Mutating a minibinder against the methyltransferase RsmD

The binder covers a surface of 16S rRNA (guanine(966)-N(2))-methyltransferase RsmD formed by part of a helix, nearby strands and adjoining loops. All structures and outcomes here are computed, and none has been confirmed by experiment.

Target sequence: MSRIIAGTAGGTSLTSVPGTGTRPTTDRVKEALFSRLESYDVLSGARVLDLFAGSGALGVESASRGAVSVDLVELADKAAGTCKQNAKLINDAAGRSVVNVHRAKADTYLLRVPADVTWDVVFLDPPYDLDEEDLNSVLRALPRHLAEGAVVVLERSTRSPEPVWPAGMERFSERKYGETTLWFAEPAQADGAEADDHDAGDAQAEGAS

Starting binder, 71 residues: MVPIEDFDLFSEDLQELVEFLIRNDGRYRFYYDPDTGKFYVSLDGNPDNYFEYEDEEDFEEYLDFVLRRLA

Backbone model:
Amino acid sequence: MSRIIAGTAGGTSLTSVPGTGTRPTTDRVKEALFSRLESYDVLSGARVLDLFAGSGALGVESASRGAVSVDLVELADKAAGTCKQNAKLINDAAGRSVVNVHRAKADTYLLRVPADVTWDVVFLDPPYDLDEEDLNSVLRALPRHLAEGAVVVLERSTRSPEPVWPAGMERFSERKYGETTLWFAEPAQADGAEADDHDAGDAQAEGAS
Amino acid sequence: MVPIEDFDLFSEDLQELVEFLIRNDGRYRFYYDPDTGKFYVSLDGNPDNYFEYEDEEDFEEYLDFVLRRLA
Repeated sequence: MSRIIAGTAGGTSLTSVPGTGTRPTTDRVKEALFSRLESYDVLSGARVLDLFAGSGALGVESASRGAVSVDLVELADKAAGTCKQNAKLINDAAGRSVVNVHRAKADTYLLRVPADVTWDVVFLDPPYDLDEEDLNSVLRALPRHLAEGAVVVLERSTRSPEPVWPAGMERFSERKYGETTLWFAEPAQADGAEADDHDAGDAQAEGAS
Repeated sequence: MVPIEDFDLFSEDLQELVEFLIRNDGRYRFYYDPDTGKFYVSLDGNPDNYFEYEDEEDFEEYLDFVLRRLA
């Protein structure tokens, strides 16, 4: 019983994934998250990735608020089917394929995506039973696919520990909403200082070197 | 909501940062509500279209985010 909250498709009802109910992202948490993302001015024109898409709610909300492309990654048949139903709401209104659904595991998807593909906003809302090592493996695959100025949003239970952020990412905000923690991260240099890796002023030399 | 620059209780450093950000991108407007202690950001100059921040620490984190993206 979820809906798109705001934007060009605001008020549109979303199909829920069978057997999940209303739980992991309430309208309250989604509203708070998207208020933050809009205040960061990162959604308009954005390329968005959702690595554990579920119903696709975060991706379709992003599209409603101005994202120009959305990739929804979901492994489960029923959830991927729900993603396609919800993507159709956006794509029909836009007259083009804004929202694209990929049936895959998150880590496999990232390993196979071309090296030159980047995103501006990345959501991770992994199932609560995904262990920390598997989550950290997905996070390690992300930095090379983050555009300059990208924002990564990780949704976890408040009972879960902060993830191990890989080289190339740094957390900049932590917000709690009831039993949910939202972690916000961004691209960073491996040691937290661009100039420290002497190729910072000549980043192409560092990449080639 | 009161424009932050009209409110003398904030540090000079915060006021200078707010003024710098407004000059660098004239769409920014920043407000404070002394009754609730909350802060507000508008990105289009419209005071009716704003985003809420819970307290000064939350707001300063936002300002730091914006500053990192301008430099």

At the start, Phe51 and Tyr53 on the binder's third strand lie against the target helix that carries Ser35, Arg36, Glu38 and Ser39. The binder's second helix reaches from there across target Tyr40, Val151 and Phe172 to Glu186. Each round mutates the template, meaning the best binder so far.

Round 1. Does the Phe20Tyr variant bind less or more avidly than the template?

Prediction: About equally avidly. Position 20, in the binder's first helix, makes no lasting target contact with or without the added hydroxyl. The template stays.

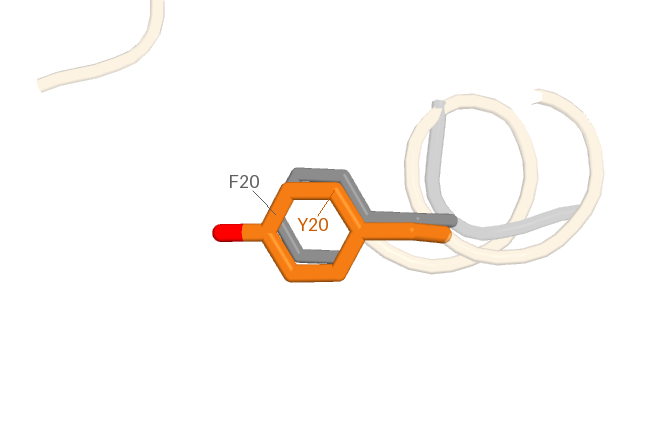
Phe20Tyr is shown with the old side chain gray and the new one orange, and no target residue, otherwise blue, is near enough to draw. The close-ups each come from a single predicted structure, whose polar contacts are dashed; a bond that most other predictions lack is treated as absent in the text.

Round 2. Is Glu52Lys/Asp58Lys/Arg68Tyr deleterious to binding?

Prediction: Yes, severely, and the template stays. On the binder's second helix, Asp58 forms salt bridges with target Arg36 and Arg175, and Arg68 forms one with target Glu186. Binder Glu52 only grazes the target. The variant cannot be placed reliably, but a lysine facing arginines and an uncharged tyrosine facing glutamate could both be costly.

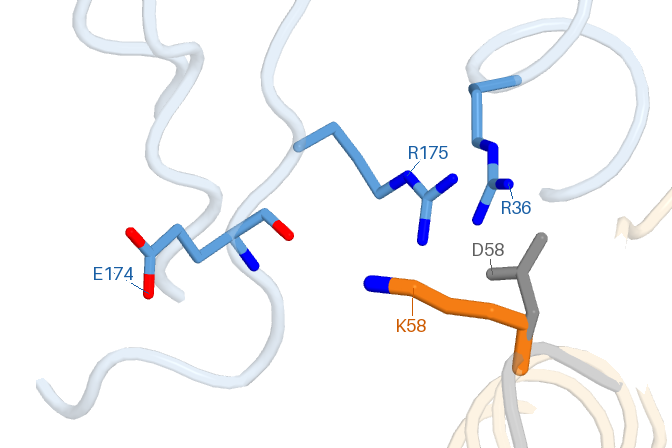
Asp58Lys is overlaid on the template's pose beside target Arg36, Glu174 and Arg175.

Round 3. Does binding survive Ile4Val/Glu5Lys/Phe51Tyr intact?

Prediction: Yes, essentially unchanged, so the template stays. Binder loop positions 4 and 5 have no stable target contact before or after. Tyr51 keeps phenylalanine's packing against target Ser35, Glu38 and Ser39 and adds a hydrogen bond to Glu38, with no evident net benefit.

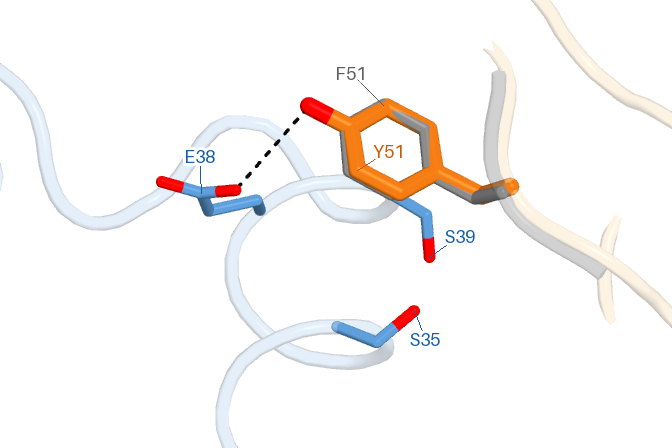
Phe51Tyr is shown with target Ser35, Glu38 and Ser39.

Round 4. How does Arg27Asn/Arg68Tyr/Arg69His rate as a change to binding?

Prediction: Very harmful, most likely, and it is dropped. In the template, binder Arg68 and Arg69 both pair with target Glu186, and Arg69 also hydrogen-bonds to the backbone of target Gly149 and Ala150. Binder loop residue Arg27 has no regular partner. The variant's placement is uncertain, plausibly because tyrosine and histidine lack arginine's combination of reach and dependable charge.

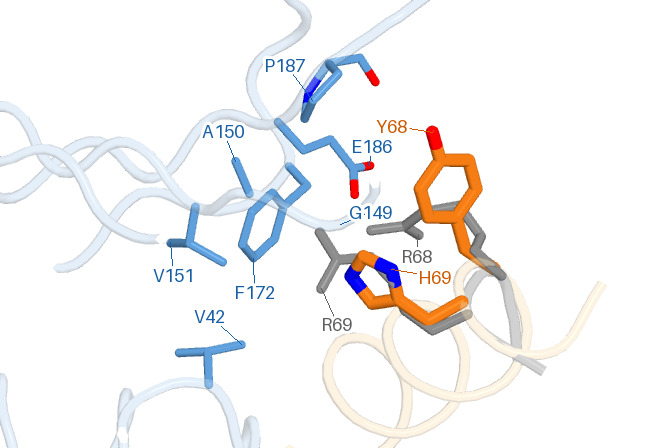
Arg68Tyr and Arg69His are overlaid on the template's pose near target Gly149, Ala150, Phe172 and Glu186.

Round 5. Does Ile4Val alone make binding weaker or stronger?

Prediction: Neither, and the template stays. Valine trims a carbon from a binder loop residue that does not engage the target in either form.

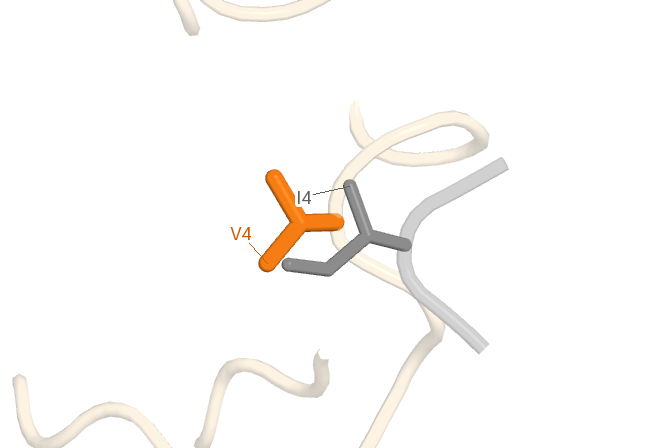
Ile4Val is shown with no target residue in drawing range.

Round 6. Is Phe51Tyr alone detrimental to binding?

Prediction: No, it is about neutral, and the template stays. Either ring rests against target Ser35, Glu38 and Ser39. The hydrogen bond of round 3 is absent here, which suggests that it is marginal.

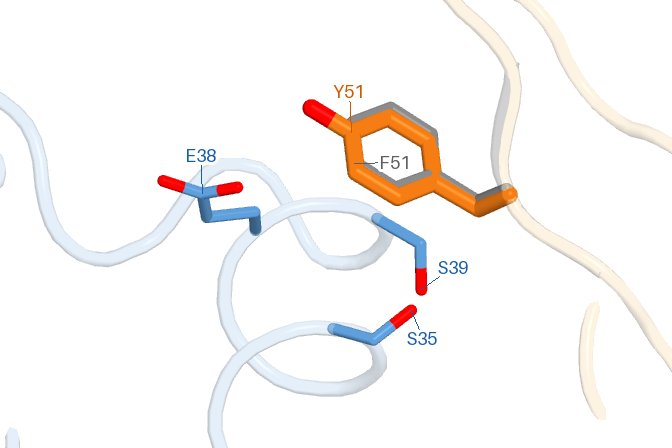
Phe51Tyr is shown by target Ser35, Glu38 and Ser39, with the old binder overlaid on the new pose.

Round 7. Does binding hold up under Phe20Tyr/Asp44Thr/Phe51Tyr?

Prediction: Yes, and it improves, so all three mutations enter the template. Tyr51 keeps the same packing partners, binder positions 20 and 44 make no lasting target contact, and binder Leu43 stops touching target Ser39. These contacts do not explain the gain. Asp44Thr, which removes a charge from a loop, is the only new ingredient, but it is not tested alone and the combination may be what matters.

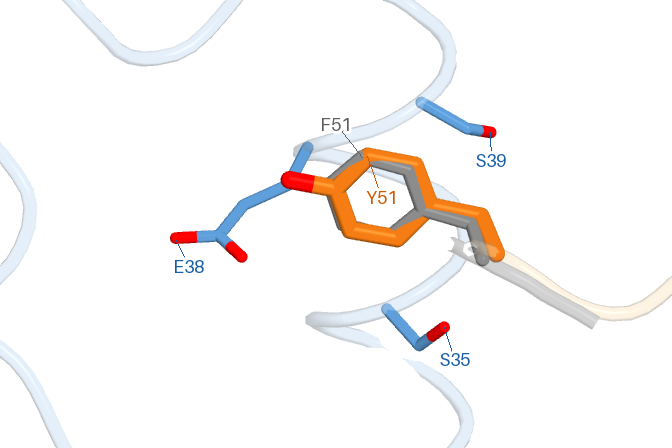
Phe51Tyr appears against target Ser35, Glu38 and Ser39.

Round 8. How would you rate Tyr28Asn/Leu43Asn/Arg68Trp for binding?

Prediction: Probably very harmful, and the template stays. On the binder's first two strands, Tyr28 brushes target Ser39 and Leu43 now rests against target Asp41. No dependable arrangement emerges for the variant. Tryptophan cannot replace Arg68's salt bridge to target Glu186, and the asparagines may also unsettle the binder's sheet.

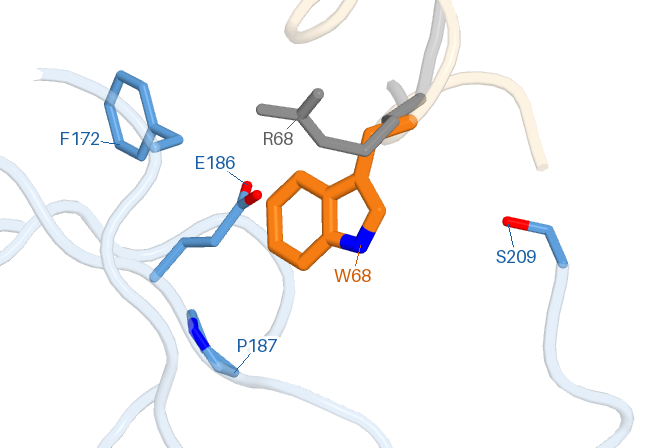
Arg68Trp is overlaid on the template's pose near target Phe172, Glu186 and Pro187.

Round 9. Does Glu19Asp/Tyr53Gln/Leu67Ala bind less or more tightly than the template?

Prediction: Less tightly, so it is dropped. Binder Tyr53 lies against target Arg36 and Ser39 and hydrogen-bonds to Ser39, whereas glutamine offers only a hydrogen bond to Arg36. A new salt bridge from binder Glu54 to target Arg175 does not make up the difference. Lost ring packing is a likely cause, although helix positions 19 and 67, which lack stable target contacts, could act through the binder's fold.

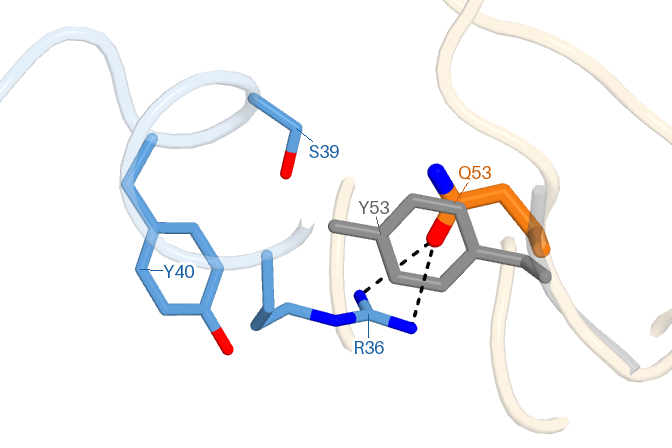
Tyr53Gln is shown with target Arg36, Ser39 and Tyr40.

Round 10. Is Tyr51Trp deleterious to binding?

Prediction: Yes, strongly, and Tyr51 stays. Tyrosine fits against target Ser35, Glu38 and Ser39, but with tryptophan the binder finds no convincing position. Since phenylalanine and tyrosine are both tolerated, this single mutation suggests that the double ring is too large or ill-shaped for the site.

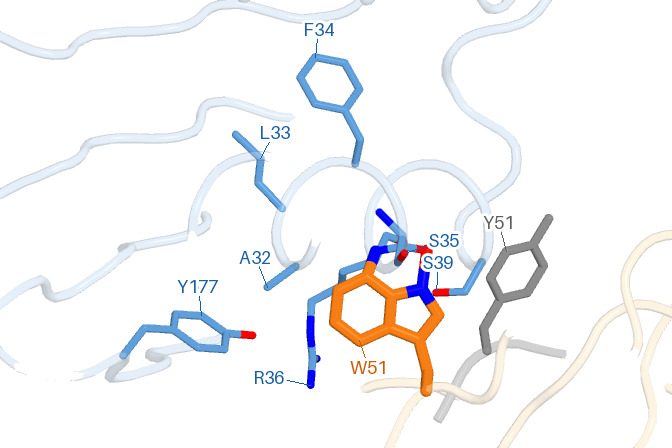
Tyr51Trp is shown among target residues including Ala32, Ser35, Arg36 and Ser39.

Round 11. Does binding come through Glu52Phe/Tyr53Ala/Glu61Lys intact?

Prediction: No, it weakens sharply, and the template stays. Binder Glu61, on the second helix, touches and hydrogen-bonds to target Ser173, while Glu52 only skims target Arg36. The variant's contacts cannot be assigned. Alanine removes the Tyr53 ring and lysine brings positive charge near target Arg175, so either could contribute.

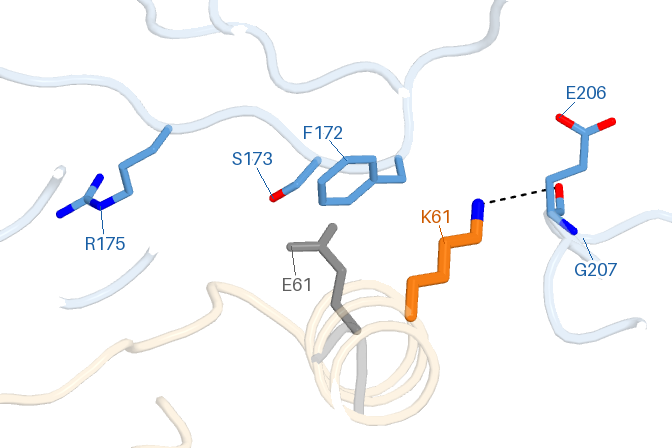
Glu61Lys is shown near target Phe172, Ser173 and Arg175.

Round 12. How does Glu52Pro rate as a change to binding?

Prediction: Beneficial, most likely, and it joins the template. Glutamate grazes target Arg36 and proline grazes Ser35 and Arg36, so direct contact explains little. Proline restricts the backbone and may steady the binder strand between Tyr51 and Tyr53.

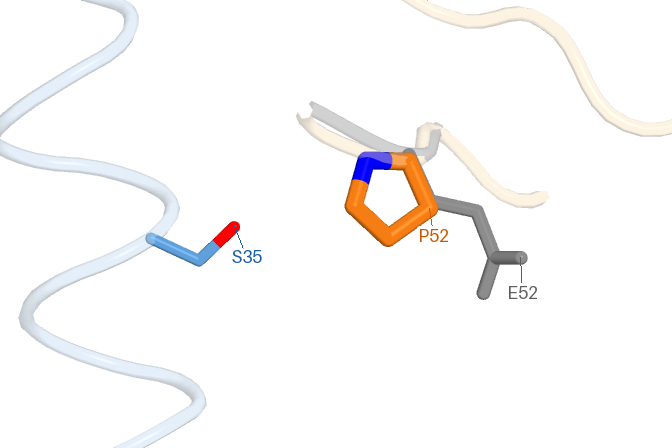
Glu52Pro is shown beside target Ser35.

Round 13. Does Asp25Asn loosen or tighten binding?

Prediction: Neither appreciably, so the template stays. The mutation removes a negative charge from a binder loop position with no regular target partner before or after.

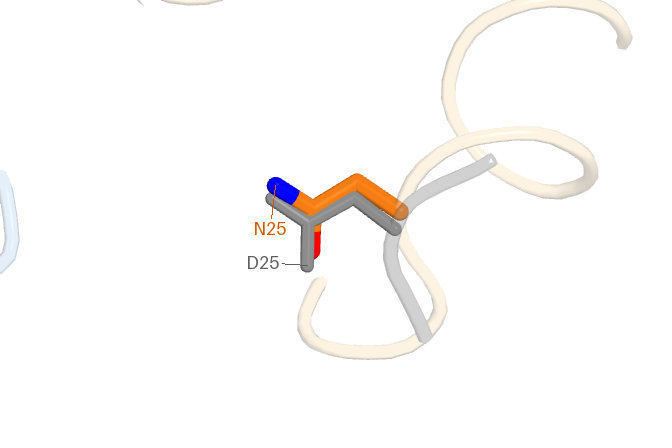
Asp25Asn is shown with no target residue close enough to appear.

Round 14. Does Val2Ile harm binding?

Prediction: No, it is about neutral and is not kept. Neither hydrophobic side chain, in the loop at the binder's amino terminus, stays in contact with the target.

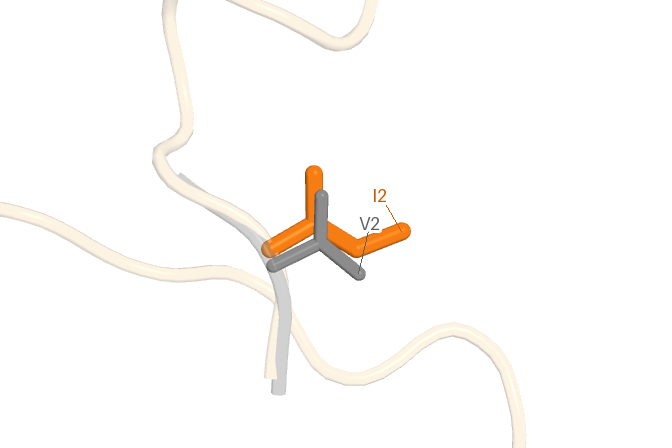
Val2Ile is shown with the old binder overlaid on the new pose and no target residue in range.

Round 15. Does binding survive Pro52Asn/Tyr53His/Asp58Gln intact?

Prediction: No, it weakens greatly, and the template stays. Asn52 loses proline's light touch on the target. His53 only brushes target Arg36 and Ser39, without tyrosine's hydrogen bond. Gln58 lies against target Arg175 but, being neutral, gives up the salt bridges to it and Arg36. These neighboring losses may add up, though their shares are unknown.

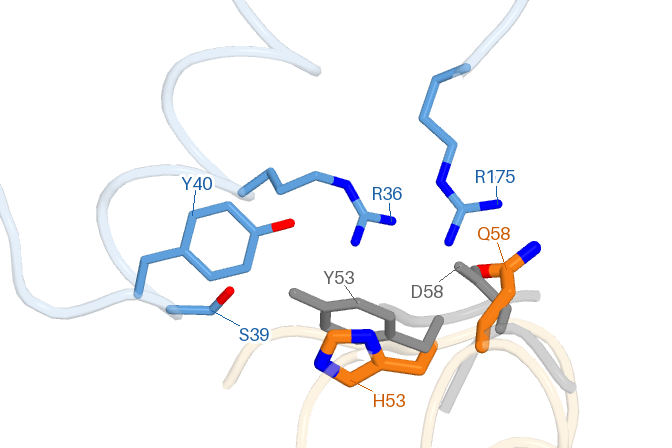
Tyr53His and Asp58Gln are shown with target Arg36, Ser39, Tyr40 and Arg175.

Round 16. How would you rate Arg27Ala/Tyr51Thr/Tyr53Ser for binding?

Prediction: Very harmful, most likely, and it is dropped. In this template, binder Arg27 forms a salt bridge with target Asp41, and Tyr51 and Tyr53 cover the target helix, hydrogen-bonding to Glu38 and Ser39 respectively. The variant has no trustworthy placement. Threonine and serine keep hydroxyls but probably cannot match the rings' reach or surface, and alanine cannot form the salt bridge.

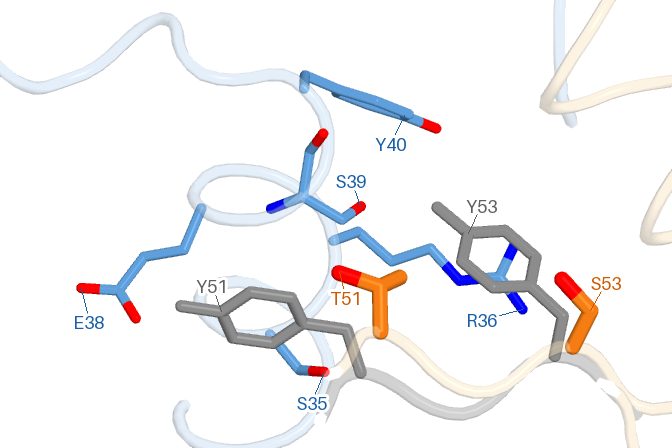
Tyr51Thr and Tyr53Ser are overlaid on the template's pose by target Ser35, Arg36, Glu38, Ser39 and Tyr40.

The best design overall comes from round 12. It carries Phe20Tyr/Asp44Thr/Phe51Tyr/Glu52Pro and is predicted to bind far better than the start, with a confidently modelled interface.

Final binder: MVPIEDFDLFSEDLQELVEYLIRNDGRYRFYYDPDTGKFYVSLTGNPDNYYPYEDEEDFEEYLDFVLRRLA

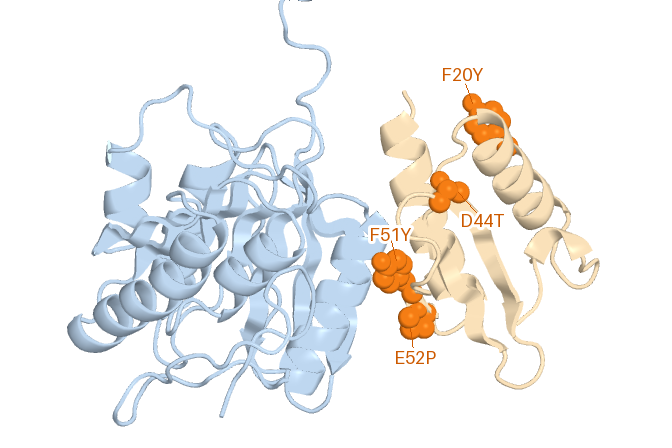
The final complex shows the target in pale blue, the binder in pale orange and the side chains changed from the start as orange spheres.

Against the target helix, the predictions favor phenylalanine or tyrosine at binder position 51, proline at 52 and tyrosine at 53. They also appear to favor complementary polar groups, although that evidence comes from combined mutations: Asp58 for target Arg36 and Arg175, Glu61 for target Ser173, and Arg68 and Arg69 for target Glu186. Binder Tyr62 and Phe65, never varied, supply aromatic packing across target Tyr40, Val151 and Phe172, while Arg27 and Leu43 meet target Asp41. Tyr20 and Thr44 are favored as a set with Tyr51. The predictions disfavor tryptophan at 51, along with combinations that shrink the side chain at 53 or remove or reverse the interface charges on the binder's second helix.